# Fitting a helical minibinder to a MarR family regulator

How does a small protein grip a surface where greasy side chains sit among charged ones? This site, on a MarR family transcriptional regulator from Gammaproteobacteria, mixes leucine and alanine with arginine, glutamate and serine. A binder has to cover the nonpolar parts while giving nearby polar groups either a partner or access to water.

Target sequence: MDSVQKSVMEWANELPELNTLPMSVLHRLQRLARRIELKMEAFYQQAGLTAGEFEVLMTLRGVGHPYCLNPSDLQVRLLLSSGAMTNRLTRLERKGLVERNLSRYDRRNVEVTLTEAGRQRIELWLPEYCDLQSSLLAKFSEVEQETLSTQLQEWLSHHEQLWCIPDLLNSRQR

The starting design, a 76-residue minibinder that meets the target with two helices: MTEDEKLELFDKMKDLFKKKAQKMFEDLKKEKGVPSKKDMDDFINEAEDLYEELLNKFFDFVKSGRPVEEFEEYIQ

Structure prediction before any mutation:
Amino acid sequence: MDSVQKSVMEWANELPELNTLPMSVLHRLQRLARRIELKMEAFYQQAGLTAGEFEVLMTLRGVGHPYCLNPSDLQVRLLLSSGAMTNRLTRLERKGLVERNLSRYDRRNVEVTLTEAGRQRIELWLPEYCDLQSSLLAKFSEVEQETLSTQLQEWLSHHEQLWCIPDLLNSRQR
Amino acid sequence: MTEDEKLELFDKMKDLFKKKAQKMFEDLKKEKGVPSKKDMDDFINEAEDLYEELLNKFFDFVKSGRPVEEFEEYIQ
Repeated sequence: MDSVQKSVMEWANELPELNTLPMSVLHRLQRLARRIELKMEAFYQQAGLTAGEFEVLMTLRGVGHPYCLNPSDLQVRLLLSSGAMTNRLTRLERKGLVERNLSRYDRRNVEVTLTEAGRQRIELWLPEYCDLQSSLLAKFSEVEQETLSTQLQEWLSHHEQLWCIPDLLNSRQR
Repeated sequence: MTEDEKLELFDKMKDLFKKKAQKMFEDLKKEKGVPSKKDMDDFINEAEDLYEELLNKFFDFVKSGRPVEEFEEYIQ
């Protein structure tokens, strides 16, 4: 019995006709998210980066050599406002982990590139990052993880479509 | 410190952040009326700096081994 089950059972007894299934799903998701967040923040602190900074480095490393994206591509991939993106890039540039240069193809556009130091930093911590993620999901077999990932993807996509039309127009104004 | 106690202190730190950030935003509105885009970008940067500061203090407290009851005075 987990920390949510008692409350769900109490509500089912108090109001037998109440549909408690949505409550049981959403409360567990919220509690898992809190615990995962704490674990991830401890990891980022060990790496000497904030969560947002780590995400930028991961994203740049993940697109492949030359590890380069423009800020708008980063914003879309990371679902960030321009203010949050600018702050993260400035901090990472001060740390020498990324650099910002004018695009060769359109000098009105800035490109963000992972530096050699940035590549070494993210590759240093990537094994431990992956081990942490695996340990958080160790309860589940690979097949169970695939099923969960698919269900979460469908759920997330549904809500992003419902919220996205106004946000998509705002994103293009940047 | 148990994992549940650590999580509770983490939540208290986040609640404190929300209160401080809300006050910062209300102070911005009193000073500027309708904040510009630059004002909002500056506010976001300041809030992110505040969050990192509180987060560092939280982990310092956890490492210190001090009694959980001391956290609320400590984090202020």

Nothing here is measured in a lab: the structures and the changes in binding are all computed. In each trial, a script applies mutations to the current lead, the best design so far.

## Trial 1: L7Y and L55Y

Two binder leucines become tyrosine. L7, on helix 1, rests against target R34, R35 and L38, while L55, on helix 2, touches target E41.

Predicted affinity falls sharply, and the starting design remains the current lead. The variant has no reliable bound position, so its contacts are unknown. Either ring may be too bulky for the space available.

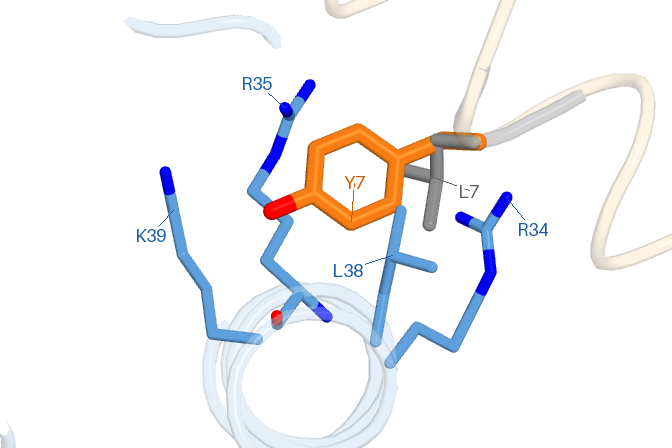
L7Y overlaid on the earlier pose near R34, R35, L38 and K39, with the old side chain gray, the new one orange and target residues blue. These views use one predicted model apiece and draw its polar contacts as dashes; the discussion ignores those that don't recur across predictions.

## Trial 2: K6W and D11H

On binder helix 1, K6 leans on target L38, and D11 forms a salt bridge with target R34.

The predicted effect is strongly negative, and no convincing complex emerges. Histidine is mostly neutral and probably a poor substitute for an acid beside arginine, though tryptophan's bulk could also be responsible.

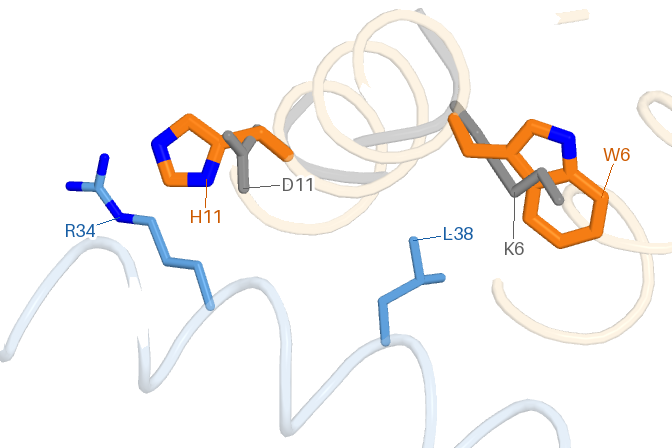
D11H and K6W with target R34 and L38.

## Trial 3: K14V and L55H

Binder K14 pairs its positive charge with target E37, and binder L55 lies against target E41.

Predicted affinity is much lower, and the binder's placement becomes uncertain. Valine cannot form the salt bridge, a plausible cost that cannot be separated from the effect of L55H.

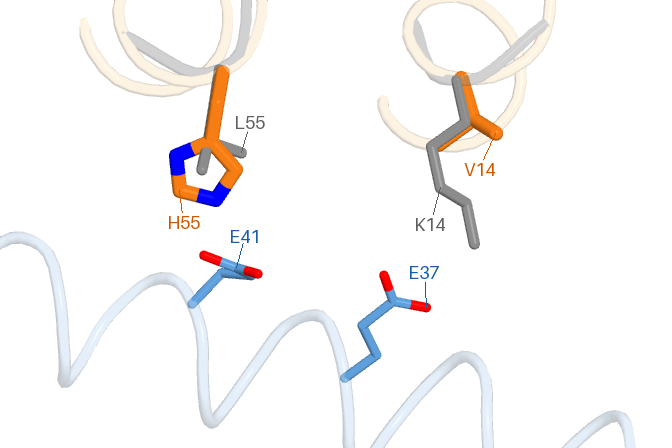
L55H and K14V overlaid on the earlier pose, with target E37 and E41.

## Trial 4: K14S, N45L, L55D and F59W

Binder K14 and L55 change again, along with N45, which touches target N87, and F59, which spans target L38, E41, A42 and Q45.

Predicted affinity decreases steeply, leaving no dependable pose. Aspartate may repel target E41, or tryptophan may overfill the phenylalanine's place, but any of the four mutations could contribute.

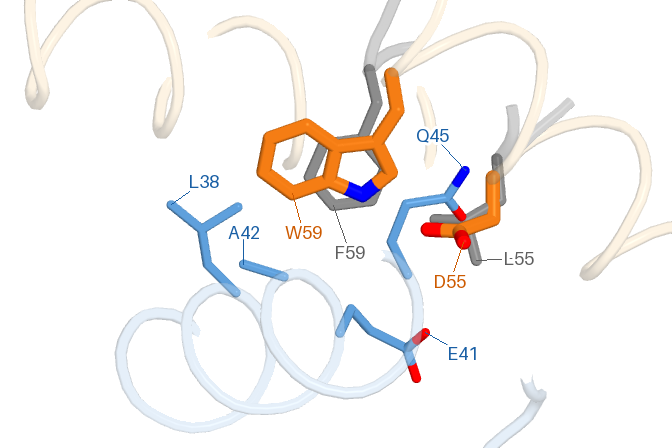
F59W and L55D with target L38, E41, A42 and Q45.

## Trial 5: N45A and N56G

Two asparagines on binder helix 2 give way to smaller residues. N45 sits against target N87, while N56 only grazes target Q45.

Predicted affinity rises, making this the current lead. A45 still touches N87, and G56 has no lasting contact. Elsewhere, binder D41 gains a hydrogen bond to the backbone of target G83, and binder I44 and E48 settle against target A84. Binder E52 loses its salt bridge to target R91, and F59 its contact with target L38. Smaller side chains may let the helix sit closer to G83 and A84.

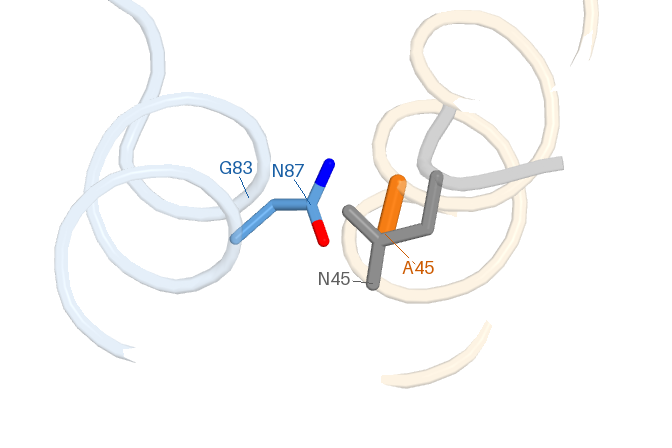
N45A with target G83 and N87.

## Trial 6: L7Q and K37I

Binder L7, nestled among target R34, R35 and L38, turns polar. Binder K37, which hydrogen-bonds to target S82 from helix 2, turns nonpolar.

The result is a large decrease in predicted affinity, with no trustworthy pose. Isoleucine's side chain cannot hydrogen-bond, and glutamine probably suits L38 less well than leucine does.

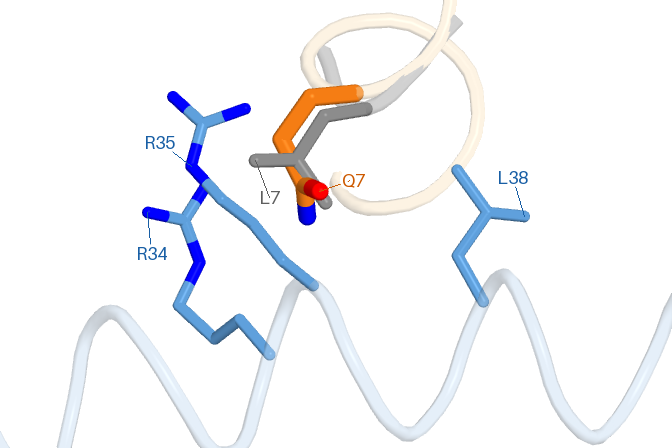
L7Q overlaid on the earlier pose, with target R34, R35 and L38.

## Trial 7: A45E and E48A

These mutations move an acid one turn along binder helix 2. A45 touches target N87, while E48 contacts target A84, hydrogen-bonds to N87 and forms a salt bridge with R88.

Predicted affinity falls far below that of the current lead, and the binder cannot be placed reliably. Net charge is unchanged, which suggests that the acid's location matters.

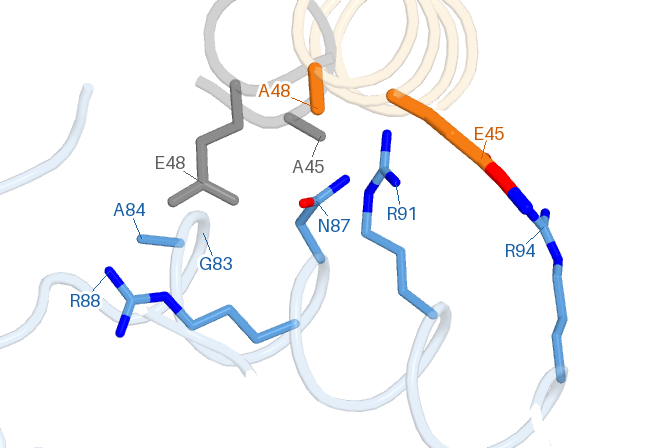
E48A and A45E with target G83, A84, N87, R88, R91 and R94.

## Trial 8: E3A and A45L

E3, on binder helix 1, has no stable target partner. Binder A45 lies against target N87.

The predicted effect is heavily negative. L45 touches target N87 and R91 and adds a backbone hydrogen bond with R91, while binder K6 and F59 pick up target L38. However, binder K37 and D41 lose their hydrogen bonds to target S82, and D41 also loses its bond to G83. Leucine may prop this end of the helix away from the target.

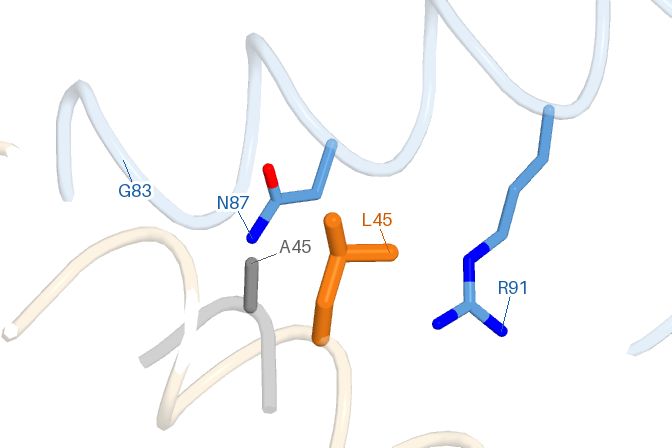
A45L with target G83, N87 and R91.

## Trial 9: D4Q and L7Q

Glutamine replaces both binder D4, the salt-bridge partner of target R35, and binder L7, which meets target R34, R35 and L38.

Predicted affinity decreases. Q4 only brushes R35, while Q7 keeps leucine's neighbours and adds a hydrogen bond to the R34 backbone. That bond apparently does not repay the lost charge pair and nonpolar surface. Since L7Q allows a defined pose here, K37I may have contributed to the larger drop in trial 6.

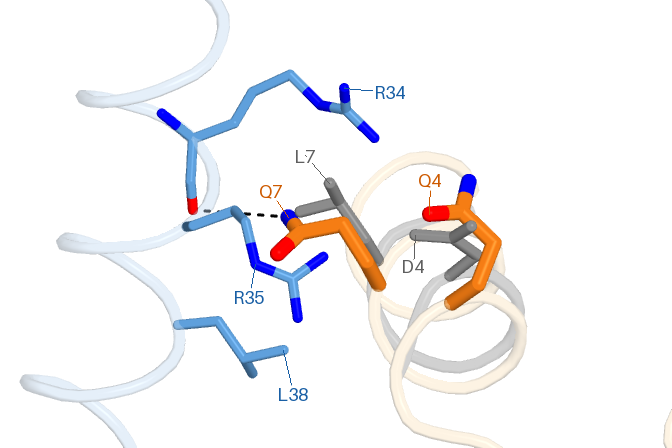
L7Q and D4Q with target R34, R35 and L38.

## Trial 10: L7I and E48S

Binder L7, against target R34, R35 and L38, becomes its isomer. Binder E48, which reaches target A84, N87 and R88, becomes short and neutral.

Predicted affinity is far lower. I7 keeps R35 and L38 but loses R34. S48 merely skims target N87, R91 and R174, and binder D41 loses its hydrogen bond to target G83. The missing R88 salt bridge is a likely cause, perhaps compounded by isoleucine's different branching.

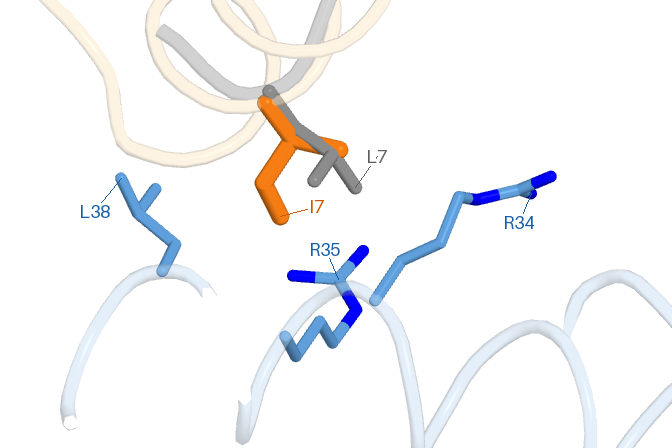
L7I with target R34, R35 and L38.

## Trial 11: K6E, D11E, K30E and G56A

In the current lead, K6 lightly touches target L38, and D11 forms a salt bridge with target R34. Binder K30 and G56 make no persistent target contact.

Predicted affinity increases, and all four mutations carry forward. E6 rests on L38, E11 lies against R34, and binder F59 regains L38, while E30 and A56 remain without partners. These contacts do not clearly explain the gain. Extra negative charge may suit the arginine-rich site, and alanine generally supports a helix better than glycine.

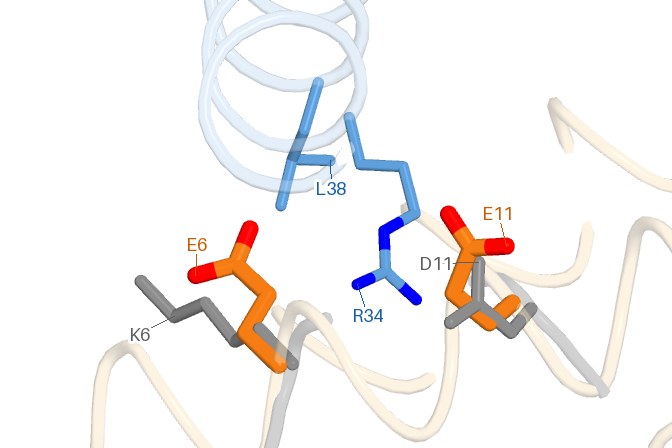
D11E and K6E with target R34 and L38.

## Trial 12: E11N and E48Q

Two binder acids become amides: E11, beside target R34, and E48, which engages target A84, N87 and R88.

Predicted affinity falls steeply. N11 hydrogen-bonds to R34, but Q48 hardly reaches its former partners, and binder D41 loses its hydrogen bond to target S82. Glutamine is about the size of glutamate, so the loss of charge is a likely culprit, possibly at both positions.

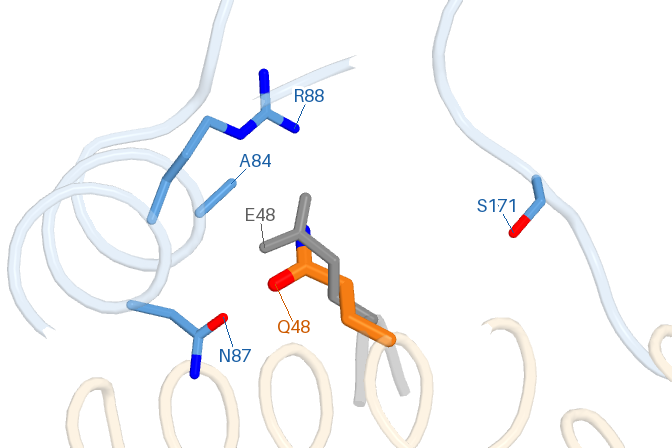
E48Q with target A84, N87, R88 and S171.

## Trial 13: F17D and F59T

F17, on binder helix 1, has no regular contact with the target. Binder F59 covers target L38, E41, A42 and Q45.

The predicted effect is negative and large, with the bound arrangement unresolved. Threonine probably cannot cover the same surface as the ring, and aspartate at position 17 might disturb the binder's own fold.

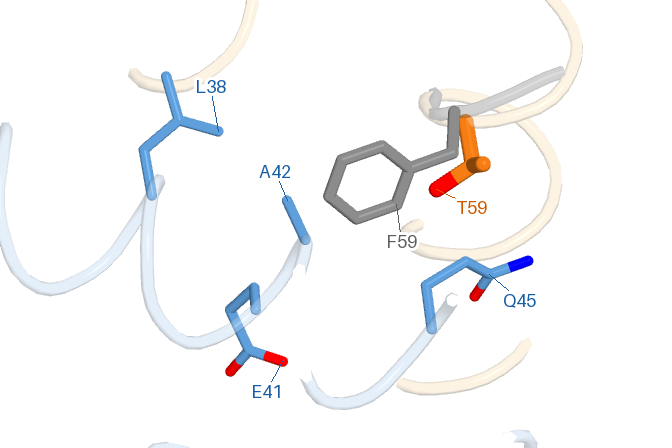
F59T overlaid on the earlier pose, with target L38, E41, A42 and Q45.

## Trial 14: I44D and L55V

On binder helix 2, I44 touches target A84, and L55 touches target E41.

Predicted affinity is higher, and this variant becomes the current lead. D44 hydrogen-bonds to target S81 and sits against G83, while V55 only grazes target E41 and Q45. Binder E48 loses contact with A84, and binder E52 comes close to the like-charged E41. The new hydrogen bond may outweigh these costs, although neither mutation is tested alone.

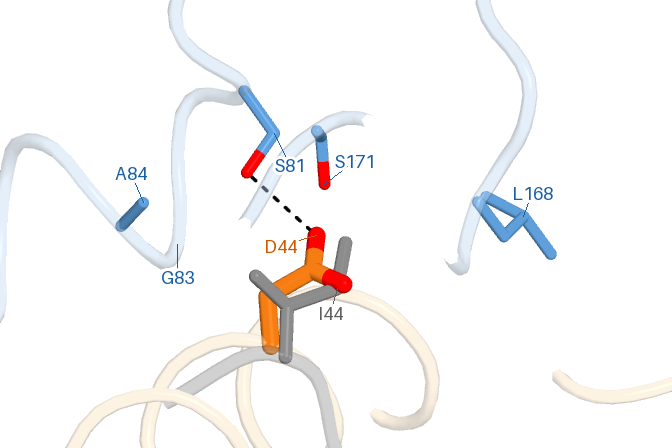
I44D with target S81, G83, A84, L168 and S171.

## Trial 15: K14R and E48D

Both mutations preserve charge. Binder K14 forms a salt bridge with target E37. Binder E48 hydrogen-bonds to target N87 and lies along R88, pairing with its charge.

Predicted affinity is lower, so neither is kept. R14 retains the E37 bridge but approaches the positive target R34. D48 keeps the N87 bond and bridges both R88 and R91, yet no longer nestles against R88. Repulsion or looser packing may outweigh the extra salt bridge.

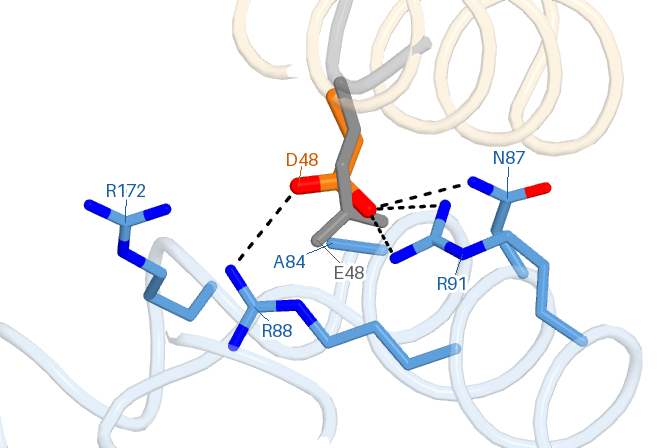
E48D with target A84, N87, R88, R91 and R172.

## The final design: K6E, D11E, K30E, I44D, N45A, L55V and N56A

The best design comes from trial 14 and builds on trials 5 and 11. Its predicted affinity is far higher than the starting design's, and its interface is modelled with confidence.

Final sequence: MTEDEELELFEKMKDLFKKKAQKMFEDLKEEKGVPSKKDMDDFDAEAEDLYEELVAKFFDFVKSGRPVEEFEEYIQ

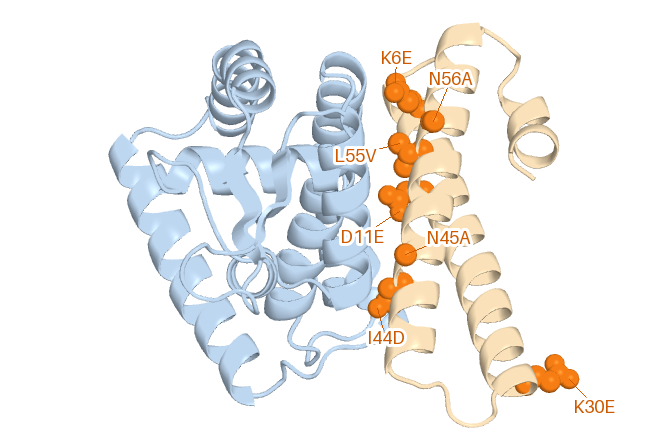
The final complex, with the target pale blue, the binder pale orange and side chains that differ from the start as orange spheres.

## What this target wants from a binder

Because every trial combines mutations, preferences at single positions are inferences.

Around target L38, the predictions favor nonpolar cover from binder L7, F10 and F58, with F59 extending across target E41, A42 and Q45. Complementary charges border this patch. In the final design, binder D4, E11 and K14 form salt bridges with target R35, R34 and E37, respectively.

Along target S81 to R91, they favor polar partners. Binder K37, D41 and D44 supply hydrogen bonds to the stretch from S81 to G83, beside a small alanine at binder position 45. Binder E48 and D49 pair with target R88 and R91, and both hydrogen-bond to N87. Every variant that replaces E48 has lower predicted affinity, with the largest drops among those that remove its charge.

The predictions argue against enlarging binder position 45, replacing L7 or F59, removing the charges around the nonpolar patch, and bringing positive charge near target R34. They favor preserving the hydrogen bonds around target S82 and G83 over adding contacts at their expense.